# Substitutions in a minibinder for a bacterial Clp R domain-containing protein

Target sequence: MDDIFLPSGRLSPDILDEATATVLRESLAHTRATNWDSVRTPHLFMGLLAAPDSGVSSWAGRLGADLPGLLDQFRDLFNQENAEPVPPLLLNREFLSDNVIRLLRDAHGRAADSGRDRVTPMDLLITLFTTPNSIVAECFERIGVTAAKLTELAVLAERQAPA

Starting binder: SMSEEEKEILKILKKIFSALASIKLKLFVRLRKIERRRKRRRSKKEKEEDEKEIKIIKKIKEILKEIMKEIFELIEEYEKKQ

Predicted structure:
Amino acid sequence: MDDIFLPSGRLSPDILDEATATVLRESLAHTRATNWDSVRTPHLFMGLLAAPDSGVSSWAGRLGADLPGLLDQFRDLFNQENAEPVPPLLLNREFLSDNVIRLLRDAHGRAADSGRDRVTPMDLLITLFTTPNSIVAECFERIGVTAAKLTELAVLAERQAPA
Amino acid sequence: SMSEEEKEILKILKKIFSALASIKLKLFVRLRKIERRRKRRRSKKEKEEDEKEIKIIKKIKEILKEIMKEIFELIEEYEKKQ
Repeated sequence: MDDIFLPSGRLSPDILDEATATVLRESLAHTRATNWDSVRTPHLFMGLLAAPDSGVSSWAGRLGADLPGLLDQFRDLFNQENAEPVPPLLLNREFLSDNVIRLLRDAHGRAADSGRDRVTPMDLLITLFTTPNSIVAECFERIGVTAAKLTELAVLAERQAPA
Repeated sequence: SMSEEEKEILKILKKIFSALASIKLKLFVRLRKIERRRKRRRSKKEKEEDEKEIKIIKKIKEILKEIMKEIFELIEEYEKKQ
């Protein structure tokens, strides 16, 4: 029995706050725009950058990152210009990669461990960087920013974000 | 489950991917710089040199795209074993 999916295969909307639901819709849109047949972890990151809540914006400020510029760079990195896949239509199990499913389960677990019943964008962001050998975090290593540093700044931004 | 050799291969694949990503980003920046200067008045020779450079950059970006896609898919296959 799968605790984040409804019997229909749809990702349960009950485990997402409104900001996270928006992030995931943006992730789906960016998956389509880059010509992938399922949402992969870089697309989750693109969603976070495209629809930043106050925590994500604070994290970017601490990092010194230009969010639109960073999003543009990641879109170029993963753009499959000549591919014509069957696009993902919904946030259903079949349209999410195994890594994305695992990440969502871990983020939901993080929310639960903190006494919350809904995943926030910061749950997604922190989980994305704390996954061992995260491919998104690895992209930052080339510019001298470690996964540990990305995580540290995200935790600080989360603690200081307004409720 | 993954052997120690498979874990090392996965680590190497991720480092290769990130190195190629860095190169692709530099080419992206270079291409936009060339495209901006093409909007200005330029000699016939300068236009020909820009066109040659744009063609080369786009060819390299396409090759990198194909390689990076294959490496990314392989990384995901290894990660299923974790």

All structures and binding effects here are computed predictions, not measurements.

## Mutant 1

The starting binder, our first parent sequence, has no reliable pose, so E79 in its helix 2 has no known partner. Judge E79→R: does predicted binding drop?

Prediction: Yes, it drops. The charge is reversed, but no dependable pose emerges to explain the loss.

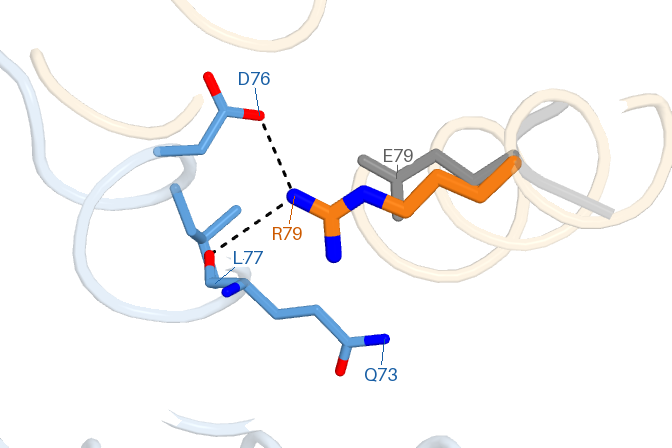
E79→R (old side chain gray, new orange) near target Q73, D76 and L77 (blue), with the parent overlaid on the mutant's pose. In every panel, a dashed line is a polar contact in that particular model; some don't hold up in repeat predictions, and the text doesn't count them.

## Mutant 2

Gain, loss or no change from S18→K, K24→Y and F28→Y in binder helix 1, plus E76→D in helix 2? None has established contacts.

Prediction: Loss. Placement stays uncertain, and no single substitution can be blamed.

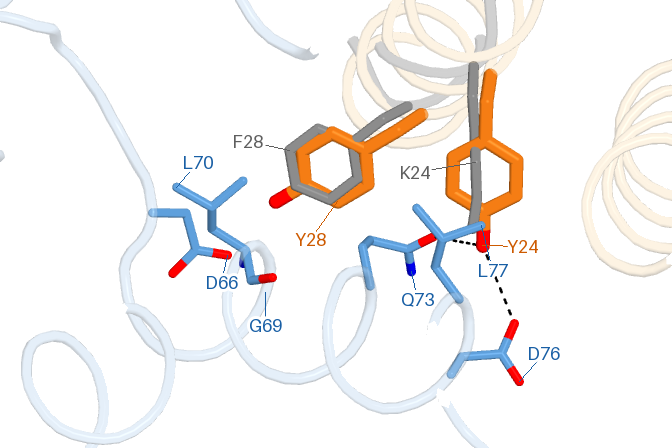
F28→Y and K24→Y near target L70, Q73 and L77, parent overlaid.

## Mutant 3

True or false: combining A19→S, F28→N and R32→V in helix 1 with E76→K, all without known partners, would outperform the parent sequence.

Prediction: False, it would underperform. Polarity and charge change together, with no trustworthy pose to interpret.

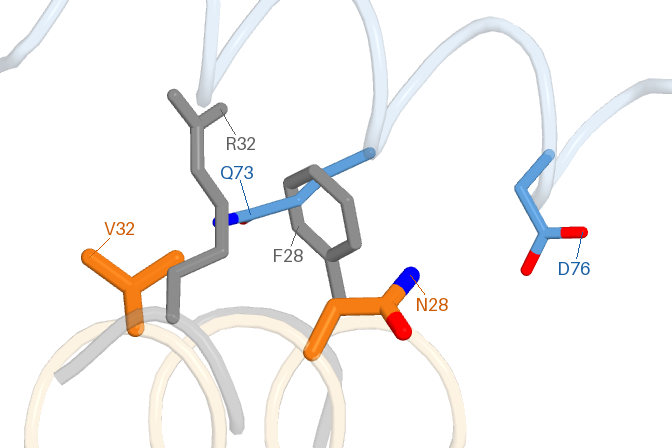
F28→N and R32→V near target Q73 and D76, parent overlaid.

## Mutant 4

Binder R32 has no assigned contact. Judge R32→A: does modelled binding drop?

Prediction: Yes, it drops. The long, positive side chain may be useful, though the unresolved pose cannot show how.

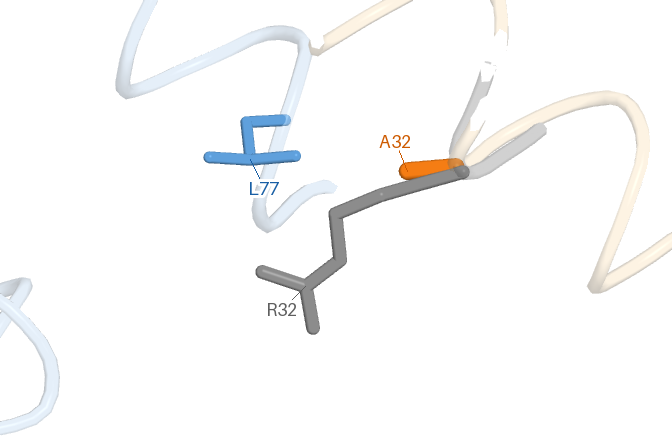
R32→A near target L77, parent overlaid.

## Mutant 5

Gain, loss or no change from E79→D, which shortens a binder acid with no known partner?

Prediction: Essentially no change. The aspartate grazes target N99 and R102. Keeping the negative charge may be why it is tolerated, but it is not adopted.

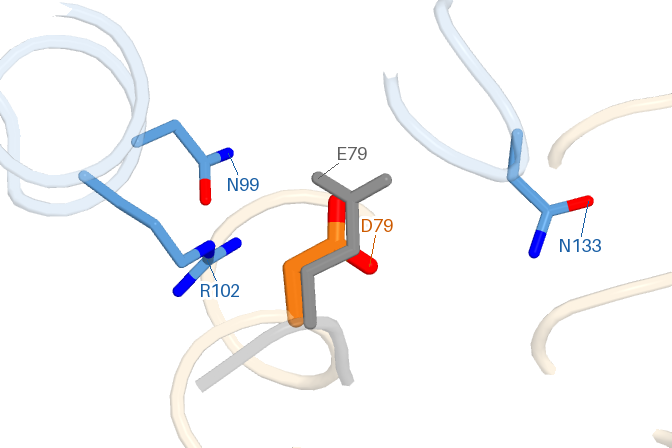
E79→D with target N99, R102 and N133.

## Mutant 6

True or false: F28→M with K69→L, E76→K and E79→V in helix 2, all lacking defined contacts, would beat the parent sequence.

Prediction: False, it would fall behind. Helix 2 loses acidic groups, but without a credible pose the cause stays open.

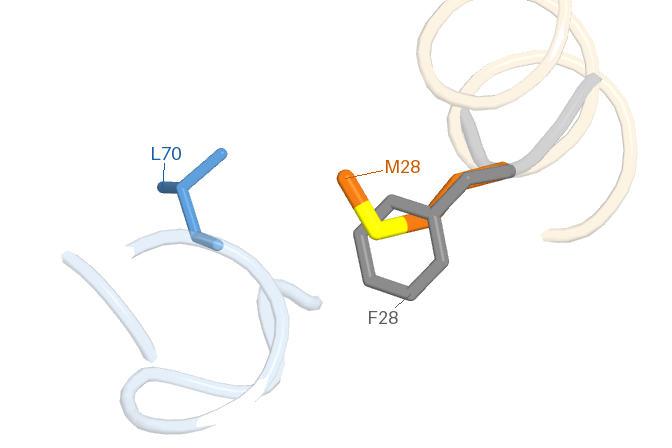
F28→M near target L70, parent overlaid.

## Mutant 7

Binder E76 has no established partner. Judge E76→Q: does computed binding fall?

Prediction: Yes, it falls. The pose remains uncertain, but glutamine keeps glutamate's shape, suggesting that the charge matters.

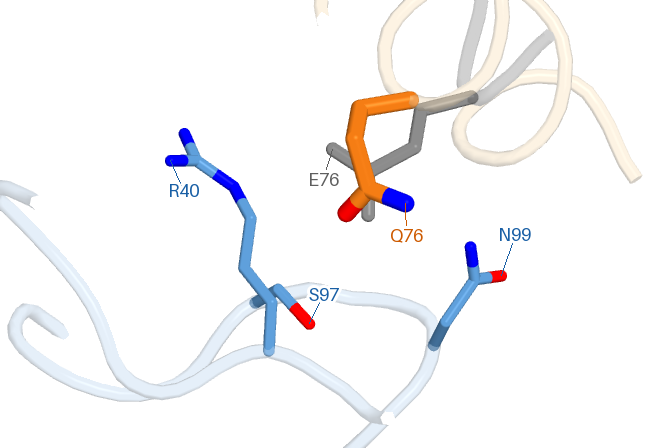
E76→Q near target R40, S97 and N99.

## Mutant 8

Gain, loss or no change from L25→S in helix 1 with K61→Y, K65→N and E76→Q in helix 2, none yet reliably placed?

Prediction: Loss. No firm pose appears. E76→Q is unfavorable alone, but the others may contribute.

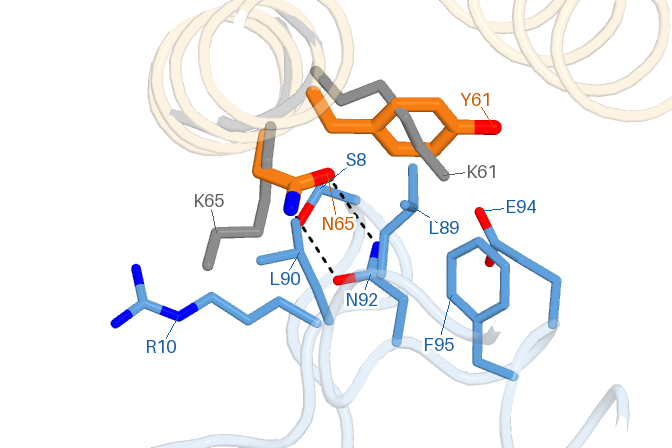
K65→N and K61→Y near target R10, L90 and F95, parent overlaid.

## Mutant 9

True or false: S18→G, removing a helix 1 side chain with no known contacts, would outperform the parent sequence.

Prediction: True, it would. A pose emerges, with G18 brushing target E138 and R142. Glycine usually destabilizes helices, but here it may let the target's helix approach more closely. This mutant becomes the parent sequence.

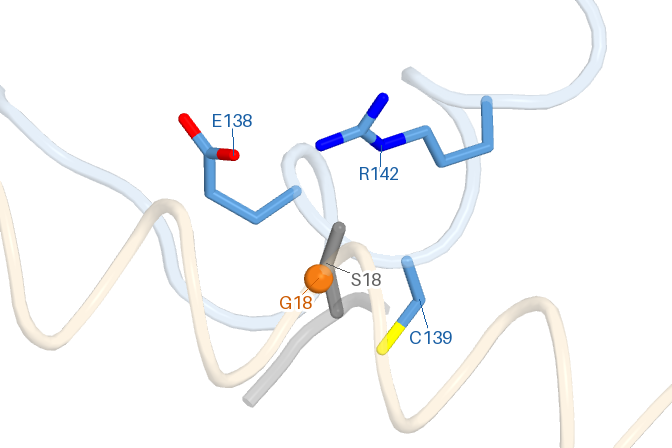
S18→G with target E138, C139 and R142.

## Mutant 10

Binder K14, in helix 1, rests against target N133 and hydrogen-bonds to its backbone. Judge K14→W: does predicted binding drop?

Prediction: Yes, sharply, and the pose becomes unreliable. A bulky, rigid ring probably fits this loop poorly compared with a flexible chain.

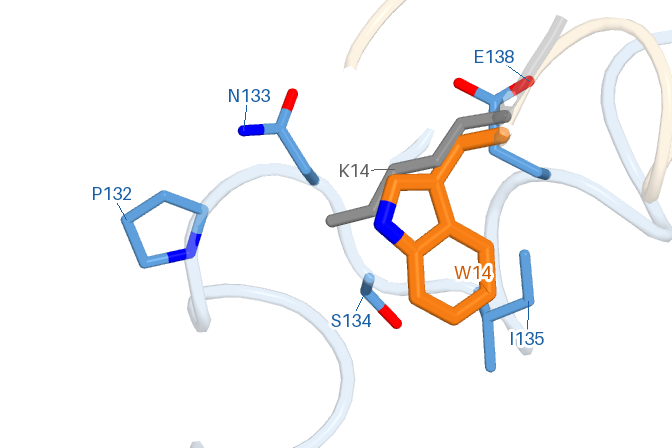
K14→W near target N133, I135 and E138, with the mutant overlaid on the parent's pose.

## Mutant 11

Binder A21, in helix 1, lies against target L77. Gain, loss or no change from A21→L?

Prediction: Loss. The binder adopts a different pose, with L21 against target L63 and I143. Leucine may be too large for the original fit.

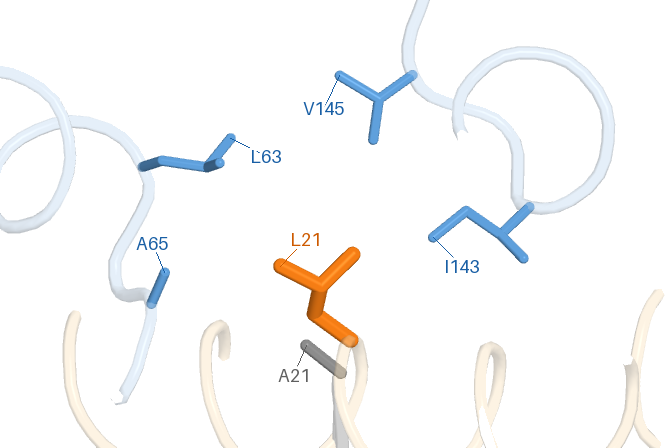
A21→L with target L63 and I143, parent overlaid.

## Mutant 12

Binder R32 now forms a salt bridge with target D72. True or false: R32→Y would improve on the parent sequence.

Prediction: False, it would do far worse, with no dependable pose. Losing the charge pairing is a plausible cause, consistent with the earlier alanine result.

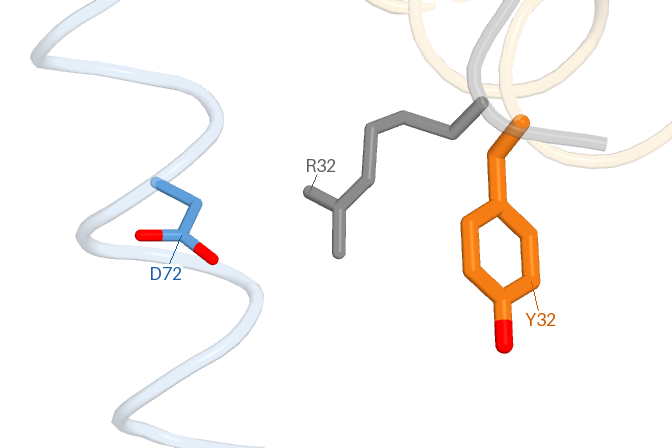
R32→Y near target D72, mutant overlaid on the parent's pose.

## Mutant 13

Binder F28 lies across target D72, Q73 and D76. Judge F28→Q: does modelled binding drop?

Prediction: No, it climbs steeply. Q28 touches only target D76, and binder K69 loses its hydrogen bond to target Q80. An amide may suit this polar patch, but the contacts do not explain the gain. Q28 is carried forward.

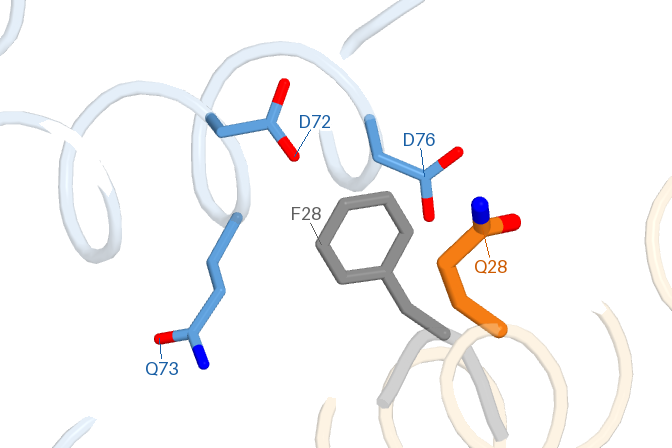
F28→Q with target D72, Q73 and D76.

## Mutant 14

Binder K65 leans on target Q80. Gain, loss or no change from K65→L?

Prediction: Loss. L65 meets target F78, N79 and Q80, while binder K69 hydrogen-bonds to target Q80 and binder K80 pairs with target D98. Despite these additions, the largely polar loop may prefer a polar neighbor.

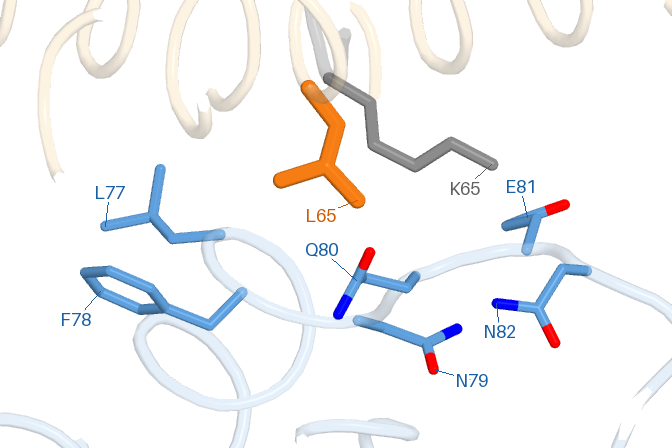
K65→L with target F78, N79 and Q80.

## Mutant 15

Binder G18 sits just within reach of target E138 and R142. True or false: G18→N would outperform the parent sequence.

Prediction: False, it would fall far short. N18 and binder K65 gain hydrogen bonds to the backbones of target E138 and E81, respectively. However, binder S22, K24 and L25 lose their respective packing against target R142, L77 and Q73. The added side chain probably wedges the helices apart.

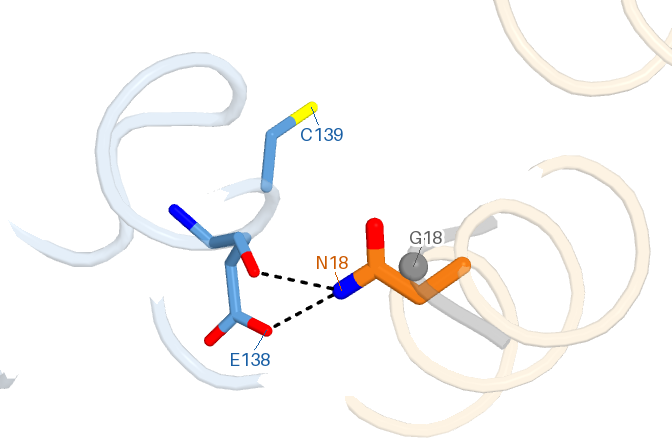
G18→N with target E138 and C139.

## Mutant 16

Binder K14 touches target I135, Q28 touches D76 and K65 touches Q80, while V29 in helix 1 has no lasting partner. Judge K14→M, Q28→F, V29→E and K65→S together: does predicted binding drop?

Prediction: No, it climbs, and this becomes the parent sequence. M14 nestles against target N133, I135 and E138, and F28 again spans D72, Q73 and D76. E29 hydrogen-bonds to target Q73, and S65 to the backbone of N79.

Elsewhere, binder L10 meets target N133, binder E62 meets target E81, and binder K15 forms a backbone hydrogen bond with target R142. Binder A21 leaves target L77. Flexible packing and polar pairing may both help, but no substitution can claim the credit, and phenylalanine's return shows that glutamine is not required at 28.

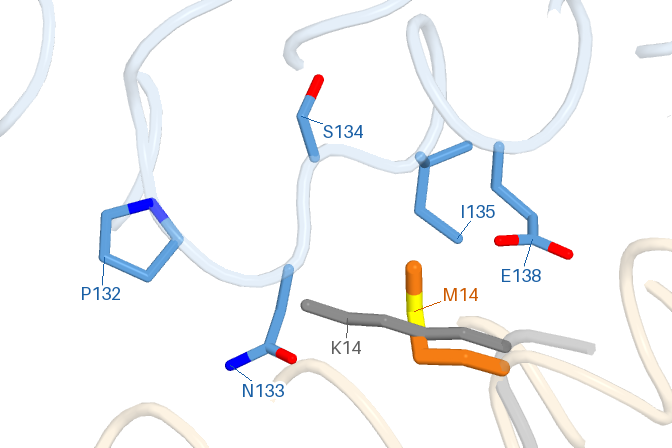
K14→M with target N133, I135 and E138.

## Mutant 17

Binder E79 now hydrogen-bonds to target N99. Gain, loss or no change from E79→D?

Prediction: No appreciable change. D79 keeps that bond, and binder E76 also bonds to target N99. Either acid apparently serves, and the parent sequence stays.

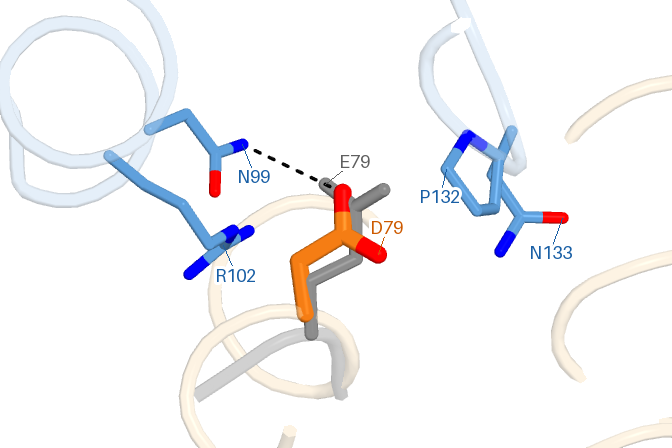
E79→D with target N99 and R102.

## What the target wants

The best design is mutant 16, which differs from the start by K14→M, S18→G, V29→E and K65→S. It has a confidently modelled interface and is predicted to bind far better.

Final binder: SMSEEEKEILKILMKIFGALASIKLKLFERLRKIERRRKRRRSKKEKEEDEKEIKIIKKIKEILSEIMKEIFELIEEYEKKQ

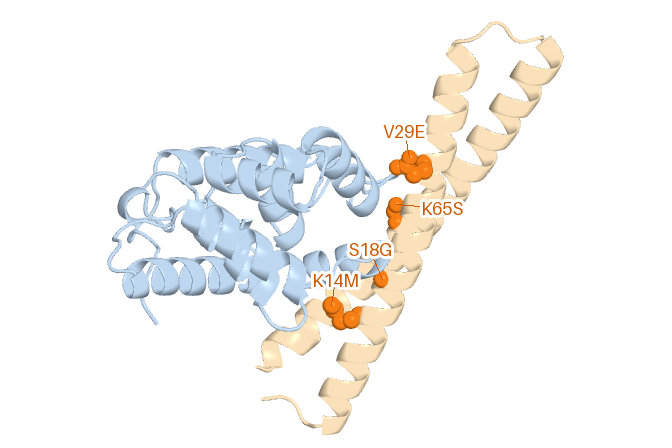
The final complex, with the target pale blue, the binder pale orange and side chains changed from the start as orange spheres.

The predictions favor a nonpolar center. Binder F17 and F72 both rest on target F78 and I135, with F72 also reaching W36, R40 and P42. Binder L25 covers target Q73 and L77, and L10 and M14 line the target's N133 region. F17, F72 and L10 are never varied, so their roles rest on the structure alone.

Around this center, the models favor matched polar groups. Binder E73 and E76 form salt bridges with target R40, and binder K61 with target D76. Binder K24 hydrogen-bonds to the backbone of target D76, L77 and N79, and binder K69 lies against target W36 and Q80. Binder E29, E62, S65 and E79 hydrogen-bond to target Q73, N82, N79 and N99, respectively.

The predictions also favor glycine at binder position 18, a small residue at 21, a flexible chain at 14, a polar one at 65 and acids at 76 and 79. Position 28 takes glutamine or phenylalanine, depending on context. Arginine is worth keeping at 32, although its salt bridge is absent from the final model. They argue against bulk at 18 and 21, tryptophan at 14, leucine at 65, and taking extra contacts as evidence of a better fit.